# Mutations in a minibinder against a Streptomycetaceae GPI-anchored protein

The binder covered a surface formed mainly by β-strands of the target, a GPI-anchored serine-threonine rich family protein from Streptomycetaceae. This surface mixed hydrophobic and polar side chains and was bordered by helices and loops.

Target sequence: MVIDQDAAQHTTRGVGMTTGAEVAITPRTDRFDAEDERWLSQIADLVTTLREEVGVVSQGRIPEPGTKGASSQLILALSSAGVLTAAVNCFRAWLKRDKARTLTVTWSDDSGTEQTVTVTGDSIDQASFQALAEGIGNRLGG

Starting 70-residue minibinder: QRRVRLLSSPRSLAELDALFERNRARFGGDEAAFAESRRAYRAFVEFNLRAGRPVELYEEDFFRPVPPAQ

A model of the two together, with the target as the first chain:
């Protein structure tokens, strides 16, 4: 058992690594059931774009009481303000393609409190995007 | 029904790691893809479990992209 190692191994954990922030994204629509193949394909487009422009994206489902099926959720691990800007641009572009689309974005602030912003395609609200960028940006840059 | 099939509802990172090990062969020996996918899904599970939310991983989402609308 090598302590290098272990413990904490300073070179393994901290050196050269940037602490990021996880951001949860829940795409929603009133045009399709949550598990409709056509809706899942639209979500796949968003995932593909995020992977190309932003980075690592995971996808799963979160069951919601009183709804039909489980809603898709994406998690982005954002490493910098530039990556956050790229993510916001991806959200904006995807929402612009269909006014029925919404994205609910969730993250934990510095105190551990869950913060949520919802942005929609029928009204691209600059204030909502600004709140998103500022809220998550504070987590990244401190 | 078969296109949207629950694979697992991990209740801990250890359960997620076990899921990845059980399904390692499905990554075809691509260690980089395996590691990248596991890292992303560990973040997914950790984020939601920390908030007390259960998570569901579906086979079509987990190993393959969602089929595109044609």

The binder's second helix lay against the strands, and the loop after it ran alongside target Arg61 to Pro63. Each mutant was made from the best design so far and compared with it. All structures and outcomes were computed, not measured, so every effect on binding is a prediction.

## A40V and V66A

Binder Ala40, in the second helix, made a backbone hydrogen bond to target Ser58, while loop residue Val66 had no regular contact. The mutant was level with the starting design by the score and was not kept. In a shifted pose, Val40 lay against target Val56, Ser58 and Ile75 without the hydrogen bond, and Ala66 remained free. The added packing may have offset the lost bond.

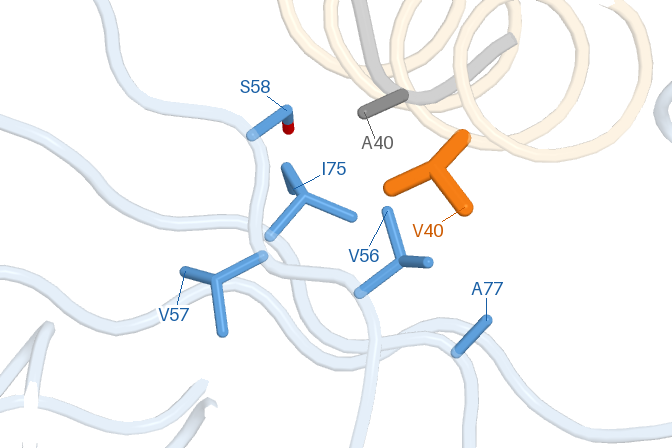
A40V beside target Val56, Ser58 and Ile75, with the old side chain in gray, the new one in orange and target residues in blue. In every panel, a dashed line is a polar contact in that particular model; the text counts only contacts that most of the models share.

## R3E and Y41A

Binder Arg3, near the N-terminus, formed a salt bridge with target Glu37. Tyr41, in the second helix, rested on target Ser58 and Gln59 and hydrogen-bonded to the latter's backbone. The score was essentially unchanged, and the starting design stayed. Neither new residue held a contact, the pose moved, and binder Asn48 and Val55 left target Ile62. The contacts did not explain why these losses were tolerated.

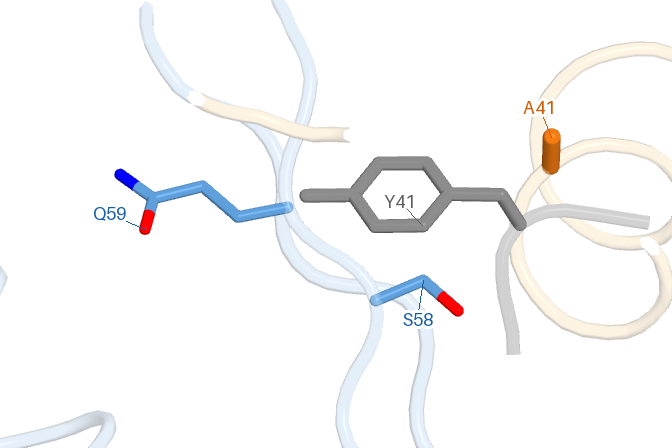
Y41A with target Ser58 and Gln59.

## N48E and V55Y

Binder Asn48, in the second helix, and Val55, in the following loop, both touched target Ile62, and Asn48 also hydrogen-bonded to target Gln73. This mutant was far inferior by the score. It could not be placed reliably on the target. A charge or a bulky ring beside the hydrophobic Ile62 may have been responsible.

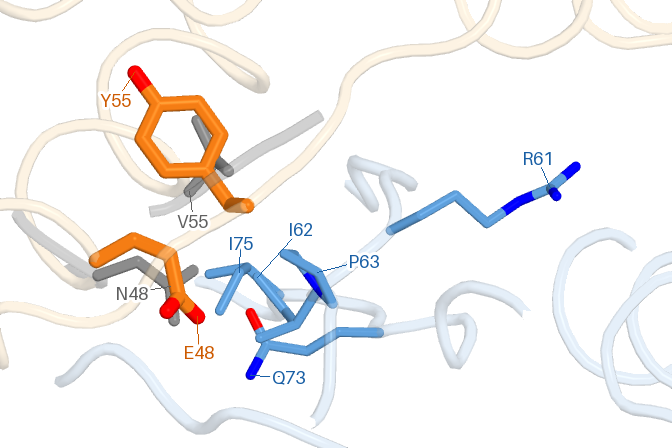
N48E and V55Y laid onto the earlier design's pose, near target Ile62 and Gln73.

## Y41A and L57Y

Y41A again removed the binder ring that lay on target Ser58 and Gln59, this time with a mutation of loop residue Leu57, which grazed target Gln59 and Gly60. By the score, the pair was inferior. Its binding position was uncertain. Because Y41A had been tolerated alongside R3E, crowding by Tyr57 was a plausible cause, though it was not tested alone.

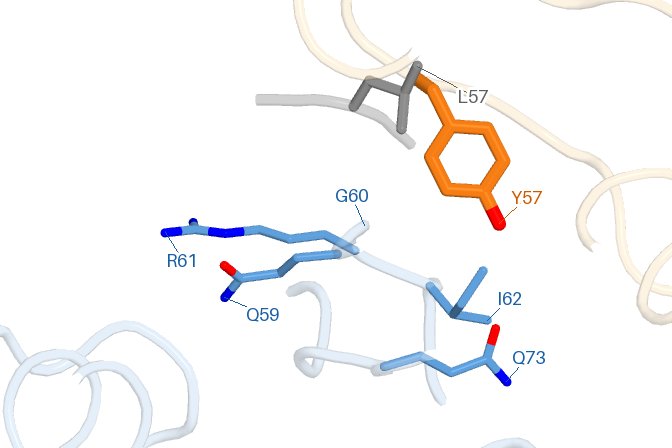
L57Y near target Gln59 and Gly60.

## E36Q and F44Y

In the binder's second helix, Glu36 brushed target Val56, and Phe44 sat among target Gly60, Ile62, Gln73 and Ile75. The score rated the mutant inferior to the starting design. No dependable pose emerged. The tyrosine hydroxyl may have fitted poorly in this largely nonpolar site, although E36Q could have contributed.

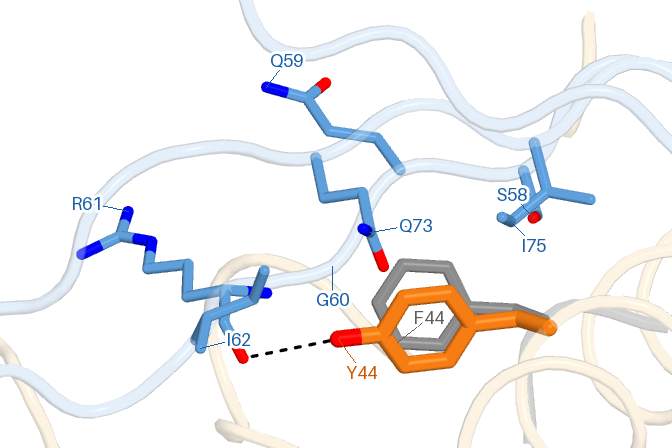
F44Y among target Gly60, Ile62, Gln73 and Ile75.

## R3L

This mutation replaced the binder arginine that paired with target Glu37. It proved comparable by the score and was not retained. Leu3 made no lasting contact, the pose shifted, and binder Val55 lost target Ile62. As with R3E, the result suggested that this salt bridge added little.

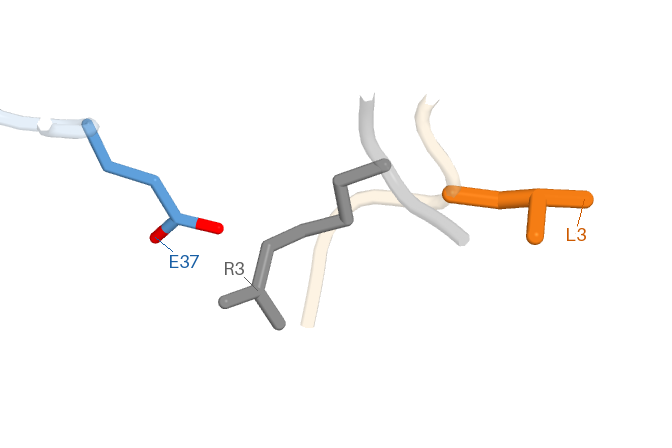
R3L with target Glu37.

## D61E

Binder Asp61, in the third helix, touched target Gln59 and formed a salt bridge with target Arg61. The mutant was superior by the score and became the best design so far. Glu61 kept both interactions in a shifted pose. Its extra methylene may have let the carboxylate meet the arginine with less strain.

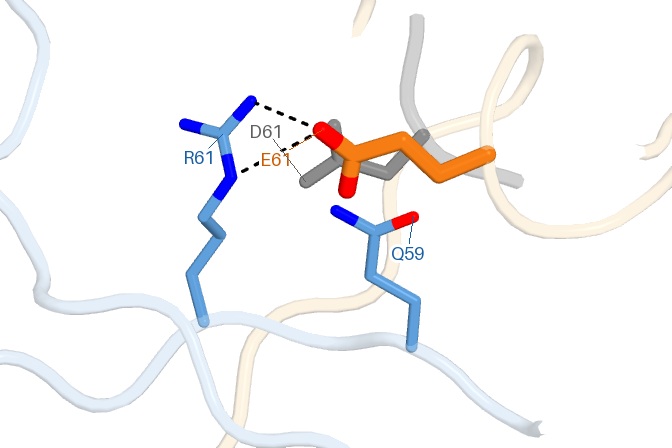
D61E with target Gln59 and Arg61.

## F44Y and F47Q

Binder Phe44 lay in the site around target Ile62 and Ile75, and Phe47, one helical turn away, contacted target Ala24. Mutating both gave a design far inferior by the score. The model found no convincing placement. Both mutations added polarity to the helix's hydrophobic face, which probably undermined its packing.

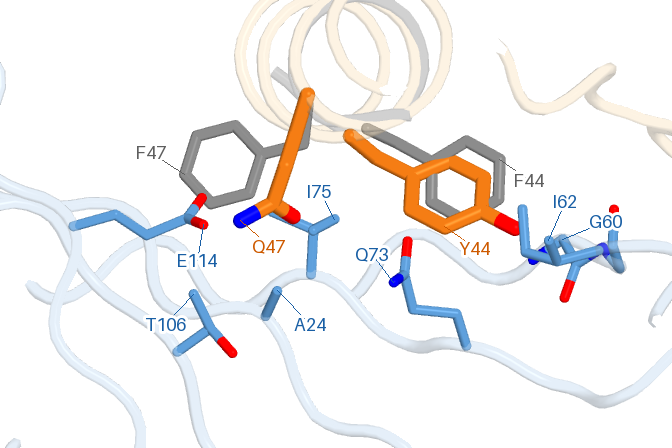
F44Y and F47Q laid onto the earlier design's pose, near target Ala24, Ile62 and Ile75.

## E56P and A69I

Binder loop residue Glu56 shared a backbone-to-backbone hydrogen bond with target Arg61 and touched target Pro63. Ala69, near the C-terminus, had no persistent contact. The score marked this mutant as far inferior. Its pose was unresolved. Proline lacks an amide hydrogen and restricts the backbone, so it may have broken the pairing with the target strand.

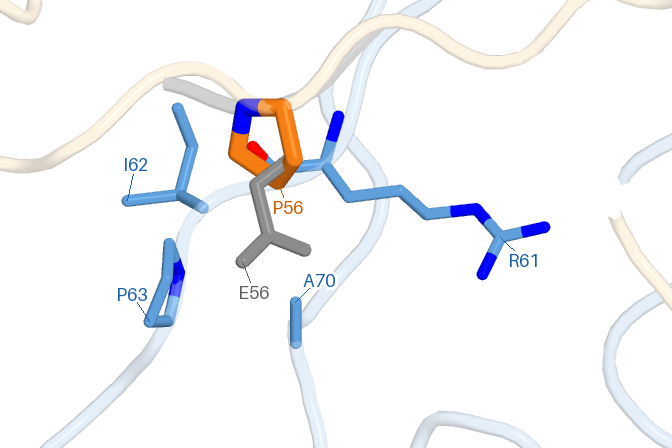
E56P laid onto the earlier design's pose, beside target Arg61 and Pro63.

## N48S and E56W

Binder Asn48 bridged target Ile62 and Gln73, while Glu56 paired with the backbone of target Arg61. The resulting mutant was also far inferior by the score. Trp56 kept the backbone bond and lay against target Arg61, Pro63 and Ala70, but Ser48 lost its contacts and binder Val55 left target Ile62. Serine was probably too short to replace asparagine, though the tryptophan could have shared the blame.

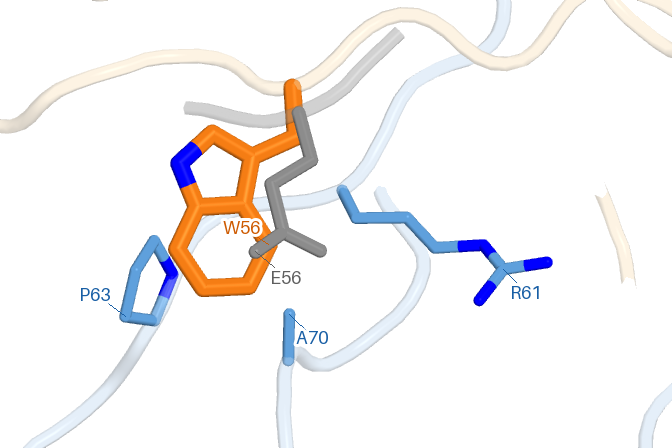
E56W with target Arg61, Pro63 and Ala70.

## S37V and E61N

Binder Ser37, in the second helix, had no stable contact, whereas Glu61 touched target Gln59 and paired with target Arg61. Against the best design so far, the mutant was inferior by the score. The pose shifted, Val37 reached target Val56, and Asn61 hydrogen-bonded to target Gln59. These gains apparently did not make up for the lost salt bridge.

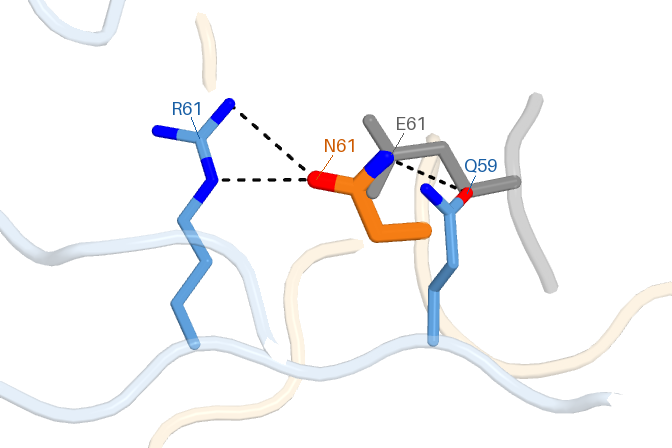
E61N with target Gln59 and Arg61.

## R38Q and E56K

Binder Arg38, in the second helix, did not engage the target, while Glu56 bonded to the backbone of target Arg61 and touched target Pro63. The score found this mutant superior, and both mutations were carried forward. Gln38 stayed free, and Lys56 kept only the backbone bond. Binder Phe44, Arg53 and Val55 all lost contact with target Ile62, so the contacts did not account for the gain.

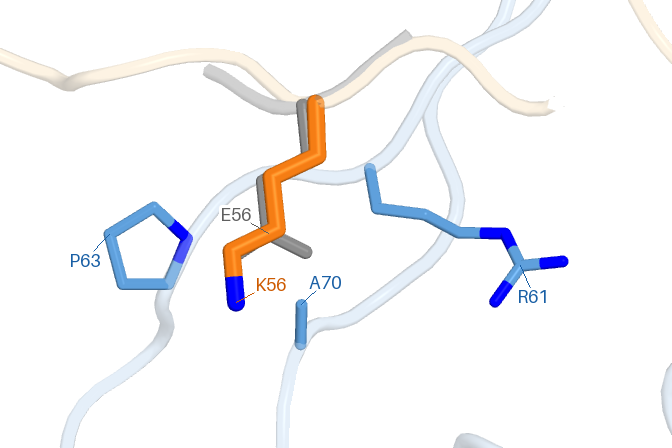
E56K near target Arg61 and Pro63.

## R50Y and P54W

Binder Arg50, in the second helix, just reached target Ser108, and loop residue Pro54 rested on target Pro63. By the score, this mutant was far inferior. It had no reliable docked position. Losing the rigid proline may have loosened the loop that followed the target strand, or either new ring may have been too bulky.

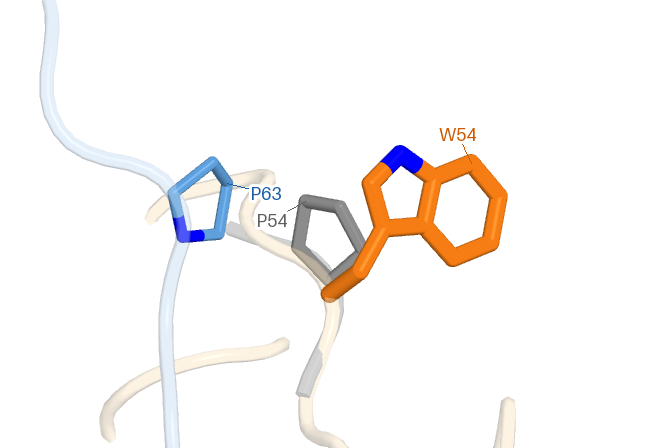
P54W laid onto the earlier design's pose, beside target Pro63.

## A40G

This mutation removed the methyl group of binder Ala40, whose backbone hydrogen-bonded to target Ser58. The score showed no clear difference, and the mutation was not kept. Gly40 only skimmed target Ser58 and Ile75, and binder Phe47 lost target Ile75. Together with A40V, this suggested that the position tolerated several small residues.

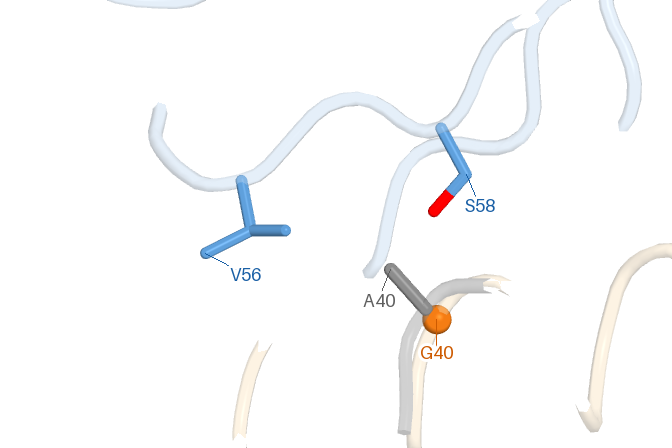
A40G near target Val56 and Ser58.

## E36P and F47E

Binder Glu36 now lay against target Val56, and Phe47 covered target Ala24, Gln73, Ile75 and Thr106. The double mutant was far inferior by the score. Pro36 kept its contact, but Glu47 gave up the ring's packing and came close to the like-charged target Glu114. Binder Ala40 gained target Ile75 but lost its hydrogen bond, and Phe44 traded target Gln59 for Ile62. Lost hydrophobic cover and charge repulsion were likely causes, although proline may also have disturbed the helix.

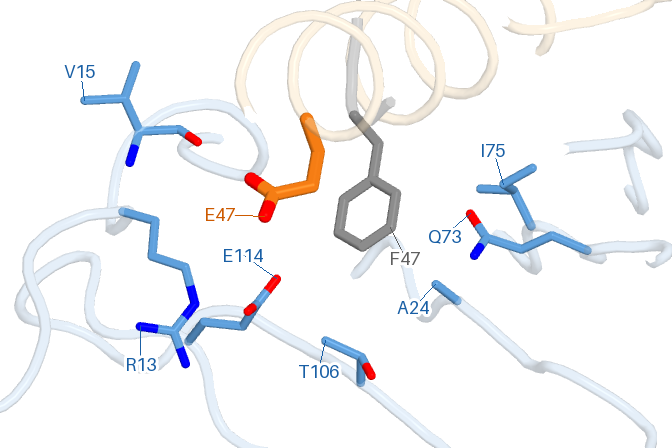
F47E with target Ala24, Ile75, Thr106 and Glu114.

## A43M and P54M

Binder Ala43, in the second helix, contacted target Glu22, and Pro54 sat against target Pro63. These mutations left the design inferior by the score. Both methionines kept those contacts, and Met43 added target Ala77, so the contacts offered no clear explanation. As with P54W, the loop may have missed the stiffness of proline.

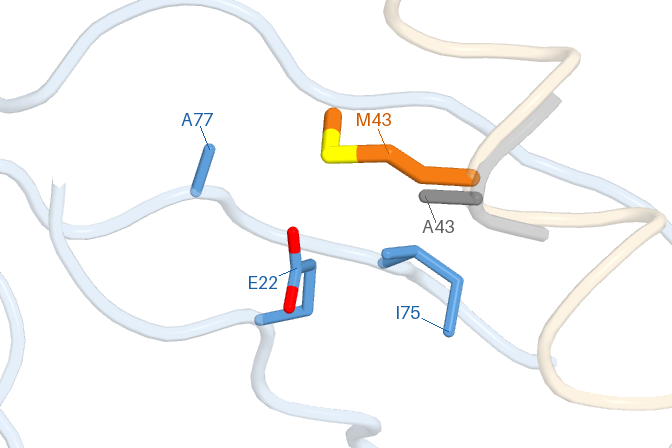
A43M with target Glu22 and Ala77.

## V4D and R64Q

Binder Val4, near the N-terminus, lightly touched target Leu40 and Arg61, while loop residue Arg64 lay close to the like-charged target Arg51. The mutant emerged superior by the score, and both mutations were kept. Asp4 formed a salt bridge with target Arg61, Gln64 hydrogen-bonded to target Arg51, and binder Phe44 and Arg53 regained target Ile62. Each mutation plausibly improved the charge match, but their contributions were not separated.

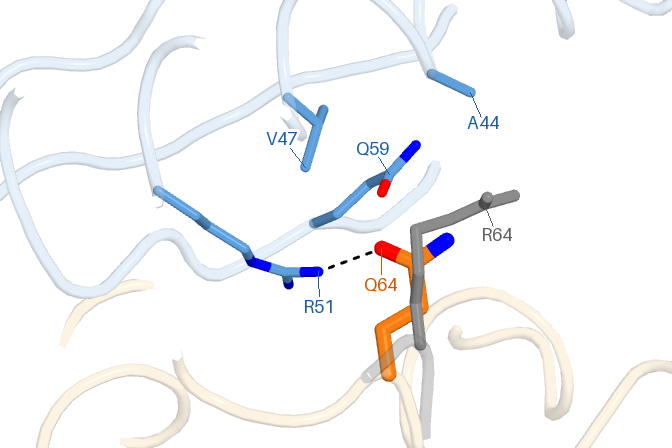
R64Q with target Arg51 and Gln59.

## The best design and what the target favors

The best design overall carried V4D, R38Q, E56K, D61E and R64Q. It was far superior to the start by the score, and its interface was predicted with confidence.

Final sequence: QRRDRLLSSPRSLAELDALFERNRARFGGDEAAFAESQRAYRAFVEFNLRAGRPVKLYEEEFFQPVPPAQ

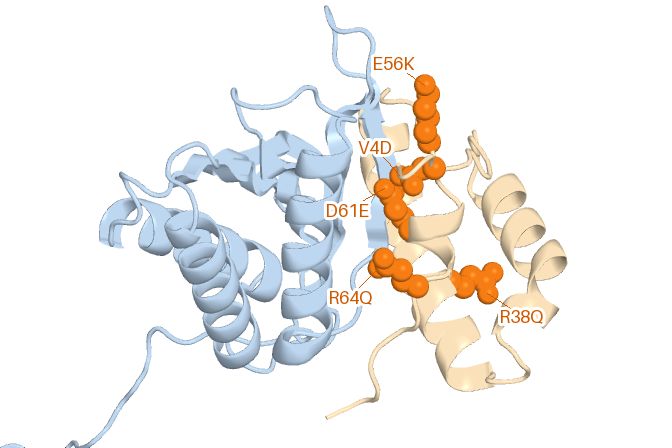
The final complex, with the target in pale blue, the binder in pale orange and the side chains that differ from the start as orange spheres.

The predictions favored a hydrophobic helix face, with binder Phe44 against target Gly60, Ile62 and Ile75, and Phe47 over target Ala24, Ile75 and Thr106. They also favored Asn48, which reached target Ile62 and Gln73. In the adjoining loop, they favored proline at binder position 54 and a residue at 56 able to hydrogen-bond to the backbone of target Arg61, with lysine in the best design. Much of this evidence came from double mutants, so the individual roles remained inferences.

Around this core, the models preferred acidic partners for target Arg61, namely binder Glu61 and Asp4, and a neutral polar residue at binder position 64 facing target Arg51. Only D61E was shown to help on its own. Binder positions 3 and 40 appeared permissive.

The predictions argued against more polar side chains at binder positions 44 and 47, especially an acid near target Glu114, and against proline at 56 or loss of the charge at 61. Every mutant that placed a new aromatic ring at binder positions 54 to 57 was also inferior by the score.